Biochemist: What is the target, and where does the binder sit?

Structural biologist: It is ribosomal RNA large subunit methyltransferase H from Parvularculaceae. A 73-residue minibinder is modelled against several of its helices and the adjoining loops. All structures and binding effects here are computed, not measured.

Biochemist: The target sequence is: MFRLSIAAAGKDRGTPTAEMTGTYLDRASGMARGLGIDGPSLHVIEAPKALSGPERQAREAELLLGAVPPGDGIILLEERGKNMKSRDIAALIEKHRDDGAGGLHFMIGGADGFGSALTKDHPQVRGTLSFGAATWPHMLCRVMLAEQLYRAMTLLAGHPYHRD

The starting binder is: MKLSDEDLDEFAKQFSQAKNPKDFERAFEYLVRIADEKDFEEKYLDWFQENFPDVDSSLGYVFLDLFIAFKRR

Predicted complex (target, then binder):
């Protein structure tokens, strides 16, 4: 089955953002099986607290990359990424699945972002994503992405959740 | 209680400054205290579209769901 996931740096537990992320991903996974999709799942990594700056970013990138199968595609969620609407995100997932890719994994960096440690130049990175020009707190990015993955599943399944 | 554009702008400011889940929770606590679910829904979606015209409007519902989750805690 085609693998779909979010890989994110930084723990978030026991908060409404964490709960809602889980709720959206549970709904999405319930629909995804009928679409030939395994997931979406959430993988959270945490670099040692002693690290900071570029060293922490490098460790986070290592842990994020280790969380996904070699050869699977990666989409970086970053401020200057491609501004995609819900139908664009659904079409992206559909294309990779239908082209026979092993999986597609959306990555959210830590509080300081990816820096130069993980960029669109990495051979597994297939694109970038943003939710407009605004700078979003990374915990909200996680919730927003989870909701958009659920919405993408509803679009692919033909369910009436999405409203243009 | 009725939300003003200034209330939503202050929320957006506090929201953009959040560094961790507790900061994020505090930003919503202000809004939850001054607005009910219906008032927030009626005012917020128009405000969101006007202030983030480059963002897919479907993402506006994420903030609504978050507000409801915080309101009902």

The first candidate combines the binder changes p.Phe15Leu and p.Phe70Tyr. Is its predicted binding stronger or weaker?

Structural biologist: Stronger. In the binder's first helix, Phe15 lies against target Trp136, Pro137 and Leu140, whereas the smaller leucine only grazes Pro137. In the fourth helix, either ring at position 70 rests on target Pro16, with tyrosine adding a hydroxyl. These contacts don't explain the gain, and neither change can take the credit alone. Both carry forward into the incumbent, the best design so far.

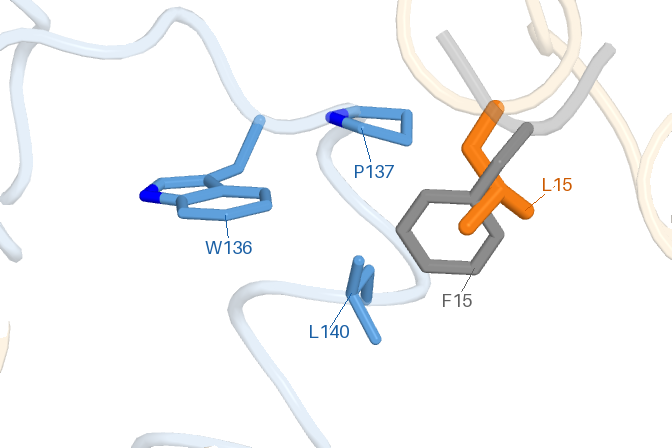
The p.Phe15Leu change, with the old side chain gray, the new one orange, and target Trp136, Pro137 and Leu140 blue. In every panel, a dashed line is a polar contact in that particular model; only those that persist from model to model count as bonds in the text.

Biochemist: Should I prioritize p.Lys19Asp when choosing which binders to make?

Structural biologist: No particular reason; predicted binding is unchanged. Lys19, in a binder loop, forms a salt bridge with target Asp112. Aspartate reverses the charge, loses that pairing and just brushes target His138. The bridge may be worth little because water competes for both charges. The incumbent keeps lysine.

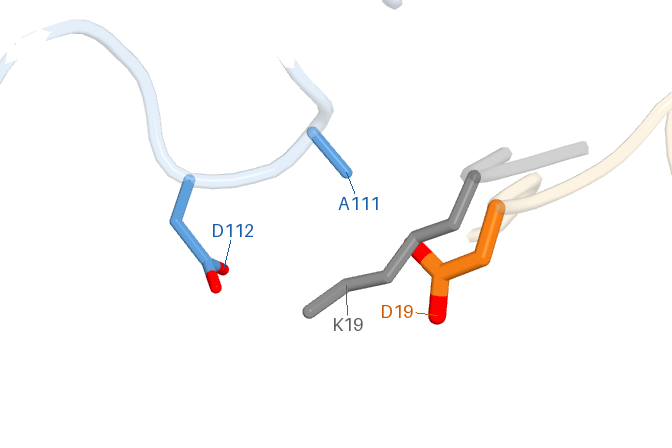
The p.Lys19Asp change beside target Ala111 and Asp112.

Biochemist: Relative to the incumbent, is p.Val55Met a tighter or a looser binder?

Structural biologist: Neither; computed affinity is similar, so valine stays. From its binder loop, Val55 scarcely reaches target Phe131, Gly132 and Trp136. The longer methionine settles against both aromatic rings, but ordering its flexible side chain may offset the added contact.

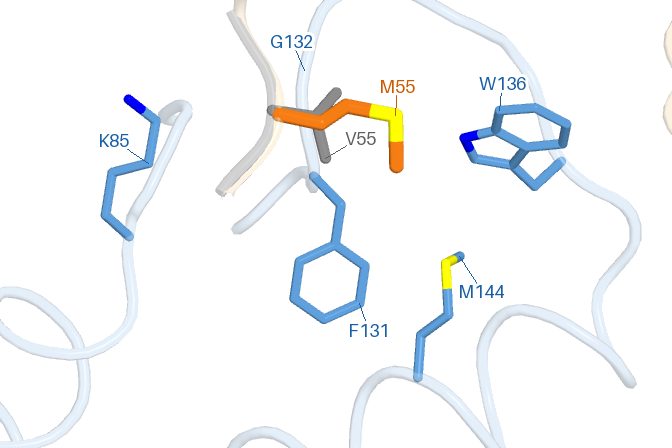
The p.Val55Met change with target Phe131, Gly132 and Trp136.

Biochemist: What does p.Phe52His do to the interaction?

Structural biologist: It tightens the predicted interaction. Binder loop residue Phe52 touches target Ala134 and Trp136, while histidine keeps only Trp136. A smaller, more polar ring may suit this target loop, retaining aromatic contact while tolerating water better. His52 joins the incumbent.

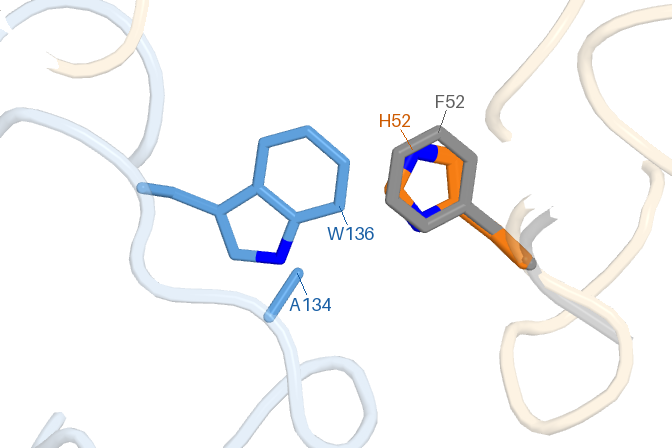
The p.Phe52His change beside target Ala134 and Trp136.

Biochemist: Is binding gained or reduced with p.Leu59Ile?

Structural biologist: Neither; it's predicted to hold. At this fourth-helix position, both isomers nestle against target Phe131, Met144 and Gln148. That largely hydrophobic patch apparently accepts either branching pattern at this size. Leu59 remains.

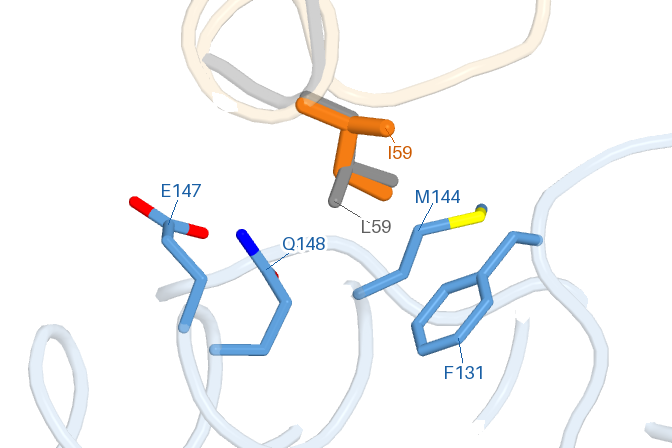
The p.Leu59Ile change among target Phe131, Met144, Glu147 and Gln148.

Biochemist: Which word fits binding with p.Val55Ala, stronger or weaker?

Structural biologist: Neither; about equal in the prediction. Alanine retains only a glancing contact with target Phe131, and elsewhere binder Ala69 picks up target Met20. Since neither lengthening nor shortening residue 55 matters much, it probably contributes little. Valine is retained.

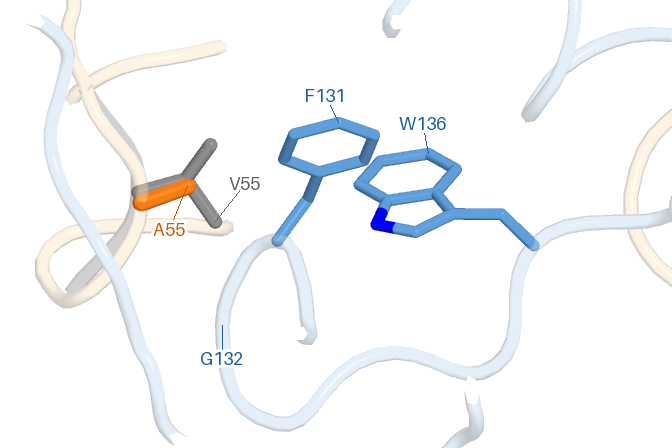
The p.Val55Ala change near target Phe131, Gly132 and Trp136.

Biochemist: Should I prioritize the candidate pairing p.His52Phe with p.Tyr70Phe?

Structural biologist: No, deprioritize it; predicted binding falls sharply. Binder Phe52 regains target Ala134 alongside Trp136, and Phe70 still meets target Pro16, while binder Pro21 loses target Thr15. Such small shifts hardly explain the drop. The earlier single change supports histidine at 52, and the size of this loss hints that Tyr70 helps too, though no candidate isolates it. The incumbent keeps both.

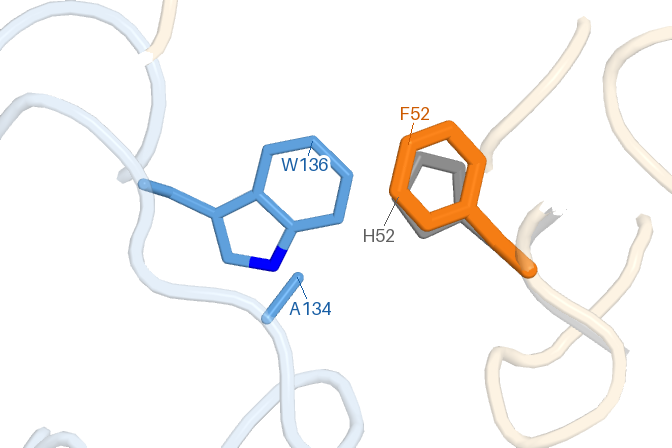
The p.His52Phe change beside target Ala134 and Trp136.

Biochemist: Is p.Phe63Tyr tighter or looser than the incumbent?

Structural biologist: Far looser, by prediction. Either ring extends from the binder's fourth helix onto target Trp136 and Leu140. The partners are the same, so I infer that the hydroxyl is the trouble: in a nonpolar patch it could crowd its neighbours or shed water without gaining a hydrogen bond. Phe63 stays.

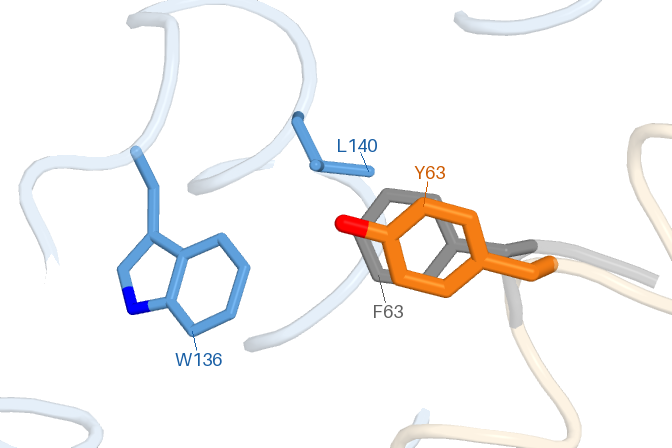
The p.Phe63Tyr change with target Trp136 and Leu140.

Biochemist: Say what p.Asp56Ser and p.Leu59Trp together do to the interaction.

Structural biologist: They loosen the modelled interaction. Binder loop residue Asp56 leans on target Lys85 and hydrogen-bonds to Ser86, including its backbone; serine gives that up and merely skims target Gln148. Tryptophan keeps leucine's partners and adds a hydrogen bond to target Glu147. Binder Ser58 also bonds to Glu147 but loses target Gln148 and Arg151, and binder Pro21 leaves target Thr15. Lost anchoring, extra bulk or both could be responsible. Neither change is kept.

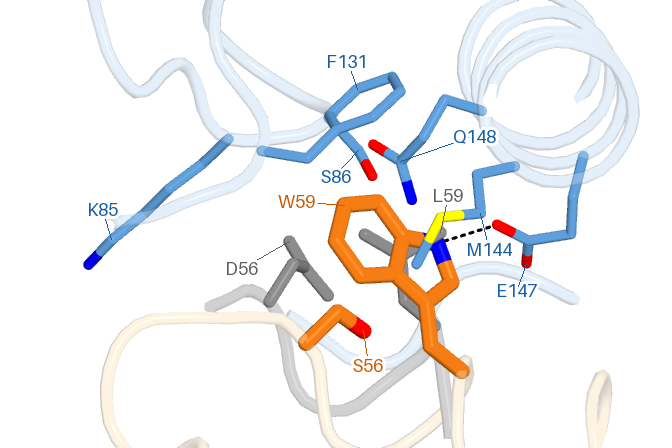
The p.Asp56Ser and p.Leu59Trp changes with target Lys85, Ser86, Phe131, Met144, Glu147 and Gln148.

Biochemist: With p.Asp65Ile, is binding gained or reduced?

Structural biologist: Greatly reduced, the prediction says. Asp65, on the binder's fourth helix, contacts target Met20 and hydrogen-bonds to target Tyr24. An isoleucine side chain cannot make that bond, which may explain the loss. However, this candidate has no reliably modelled position on the target, so its contacts are unknown. Aspartate remains.

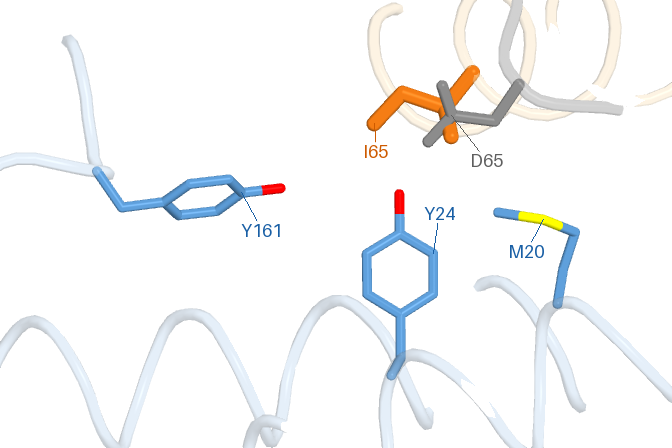
The p.Asp65Ile change near target Met20, Tyr24 and Tyr161.

Biochemist: Stronger or weaker with p.Asp56Glu?

Structural biologist: Neither; expected binding is about equal. Glutamate is one carbon longer, yet preserves the contact with target Lys85 and both hydrogen bonds to Ser86, suggesting that either carboxylate serves. Binder Ser58 loses its bond to target Gln148 at no evident cost. The incumbent stands.

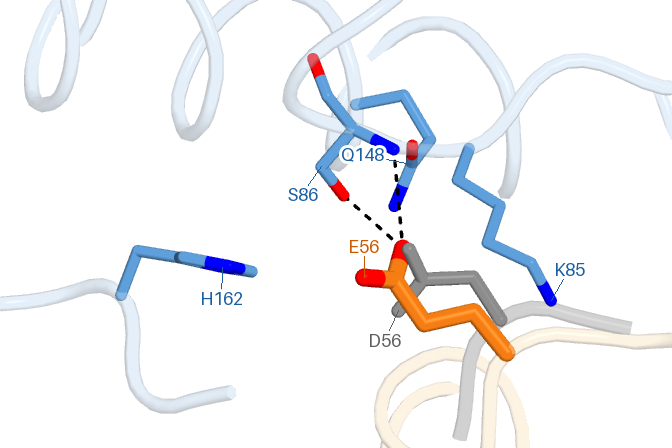
The p.Asp56Glu change with target Lys85, Ser86, Gln148 and His162.

Biochemist: Does p.Leu66Trp deserve priority?

Structural biologist: No; computed binding drops steeply. Leu66, in the binder's fourth helix, fits against target Thr17, Met20 and Val143. Tryptophan keeps the first two and trades Val143 for Pro16 and Leu140. Meanwhile binder Val62 loses target Met144, and binder Asp65 loses target Met20. The bulky indole seems to disturb the seating of neighbouring helical turns, so leucine stays.

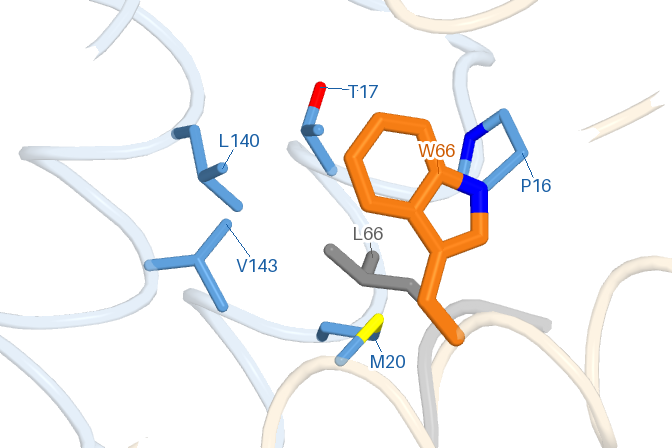
The p.Leu66Trp change among target Pro16, Thr17, Met20, Leu140 and Val143.

Biochemist: Against the incumbent, does p.Ala69Leu bind more tightly or more loosely?

Structural biologist: Neither; predicted affinity matches. Near the end of the binder's fourth helix, Ala69 touches target Pro16, and leucine also reaches target Glu19 and Met20. There is evidently room, but the extra surface may be too exposed to help. Alanine is kept.

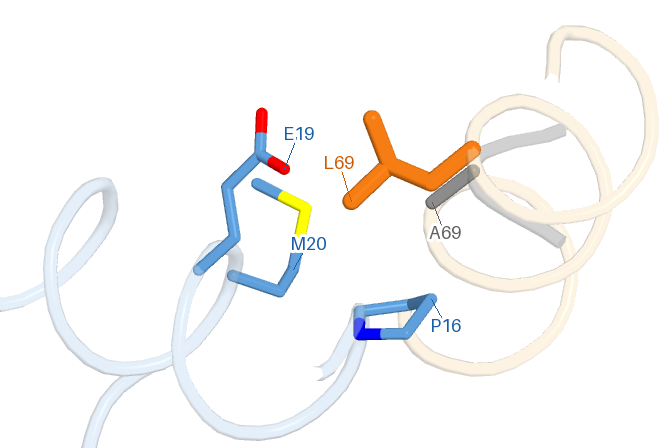
The p.Ala69Leu change beside target Pro16, Glu19 and Met20.

Biochemist: How does p.Phe24Ile affect the interaction?

Structural biologist: It is predicted to tighten it. In the binder's second helix, Phe24 contacts target Pro137, Met139 and Leu140, whereas isoleucine meets Thr17 and Met139. Binder Ala18 gains target Pro137, binder Leu66 gains target Pro16, binder Val62 swaps target Met144 for Tyr24, and binder Pro21 loses target Thr15. A smaller hydrophobic side chain may let the whole binder settle more favorably. Ile24 enters the incumbent.

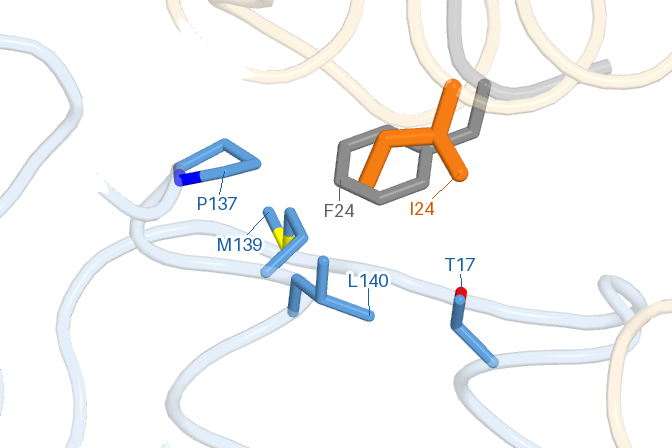
The p.Phe24Ile change among target Thr17, Pro137, Met139 and Leu140.

Biochemist: Is binding gained or reduced with p.Tyr61Lys?

Structural biologist: Neither; it's unchanged in the model. Tyr61, on the binder's fourth helix, lies against target Arg163, while lysine finds no lasting partner. That ring contact appears dispensable, but without a gain the incumbent keeps tyrosine.

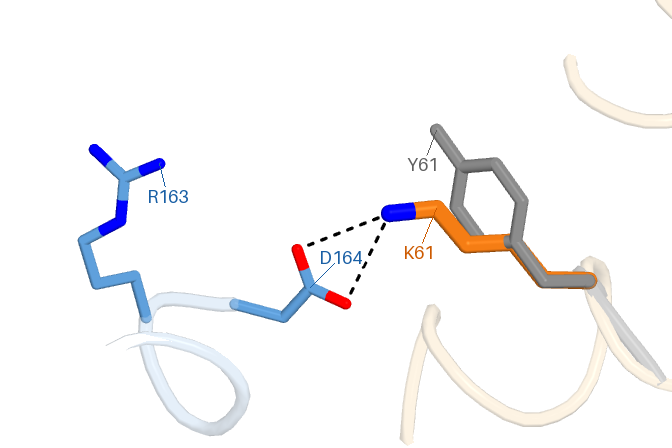
The p.Tyr61Lys change near target Arg163 and Asp164.

Biochemist: Would you call binding with p.Leu15Val stronger or weaker?

Structural biologist: Neither; the predictions are about level. Binder Leu15 now rests on target Leu140, and valine touches Pro137 instead. Binder Val62 recovers target Met144, while binder Lys19, Pro21 and Ile24 lose their packing against target Ala111, Met139 and Thr17, respectively. This region seems to tolerate either aliphatic residue, and Leu15 stays.

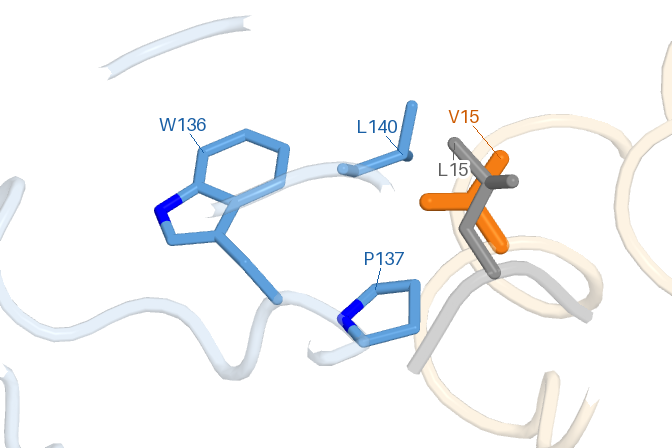
The p.Leu15Val change with target Trp136, Pro137 and Leu140.

Biochemist: Should p.Tyr61His move up my list?

Structural biologist: No particular reason; expected binding is the same. Histidine is aromatic but doesn't maintain tyrosine's contact with target Arg163. As with lysine, losing it seems to cost little. The incumbent is unaltered.

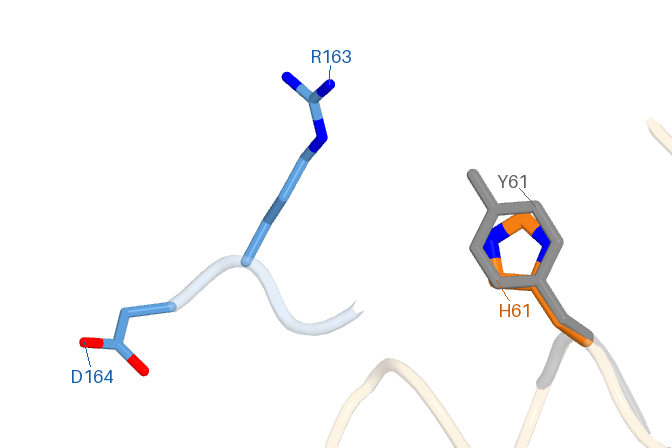
The p.Tyr61His change near target Arg163 and Asp164.

Biochemist: Is the candidate with p.Asp56Glu and p.Tyr61Asn tighter or looser?

Structural biologist: Neither; modelled affinity matches the incumbent's. Glutamate retains target Lys85 and both bonds to Ser86, now packing against that serine too. Asparagine lets go of target Arg163, and binder Ser58 again loses its bond to target Gln148. This agrees with the single changes at these positions, and neither change is adopted.

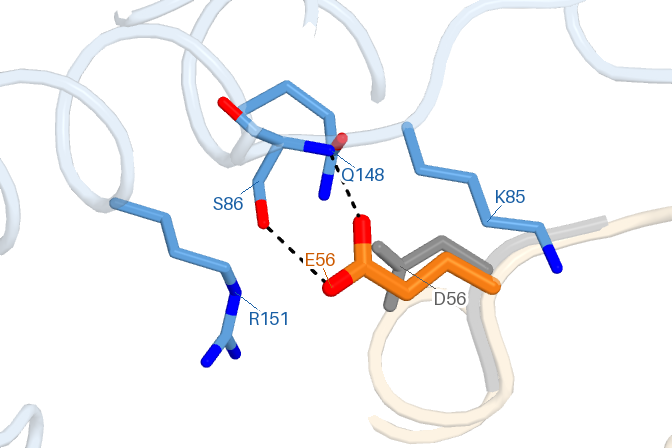
The p.Asp56Glu change with target Lys85, Ser86, Gln148 and Arg151.

Biochemist: Which design comes out best overall?

Structural biologist: The one carrying p.Phe15Leu, p.Phe24Ile, p.Phe52His and p.Phe70Tyr. It is predicted to bind far better than the start, with a confidently modelled interface.

Its sequence is: MKLSDEDLDEFAKQLSQAKNPKDIERAFEYLVRIADEKDFEEKYLDWFQENHPDVDSSLGYVFLDLFIAYKRR

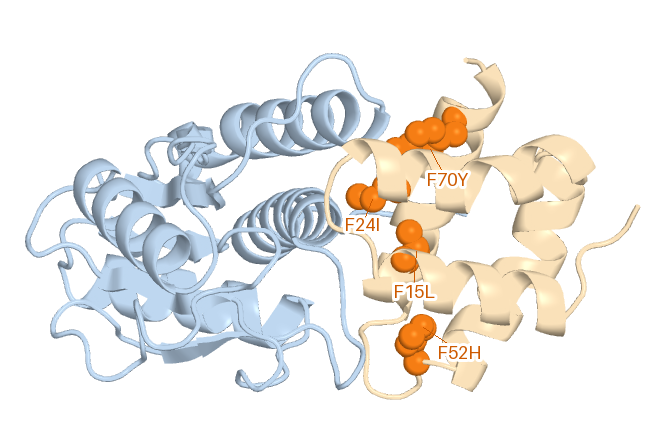
The whole final complex, with the target pale blue, the binder pale orange, and side chains that differ from the start as orange spheres.

Biochemist: So what does this target want from a binder?

Structural biologist: The predictions favor a closely fitted hydrophobic face on the binder's fourth helix. That means leucine or isoleucine at 59 against target Phe131 and Met144, valine at 62 against target Val143, phenylalanine at 63 against target Trp136 and Leu140, and leucine at 66 against target Pro16, Thr17 and Met20.

Polar contacts flank that face. Binder Asp65 bonds to target Tyr24 and, in the final design, forms a salt bridge with target Arg163. Either acidic residue at binder position 56 engages target Ser86. Binder Asp54 and Ser58 add hydrogen bonds, though, like Val62, they are never varied.

Around this core, the predictions favor isoleucine at binder position 24 and histidine at 52 over phenylalanine, and a smaller aliphatic residue at 15 together with tyrosine at 70. Positions 19, 55, 61 and 69 tolerate the alternatives tried, and added contact alone is a poor guide to improvement. The predictions argue against a hydroxyl on the ring at 63, isoleucine in place of the acid at 65, tryptophan at 66, and serine at 56 combined with tryptophan at 59.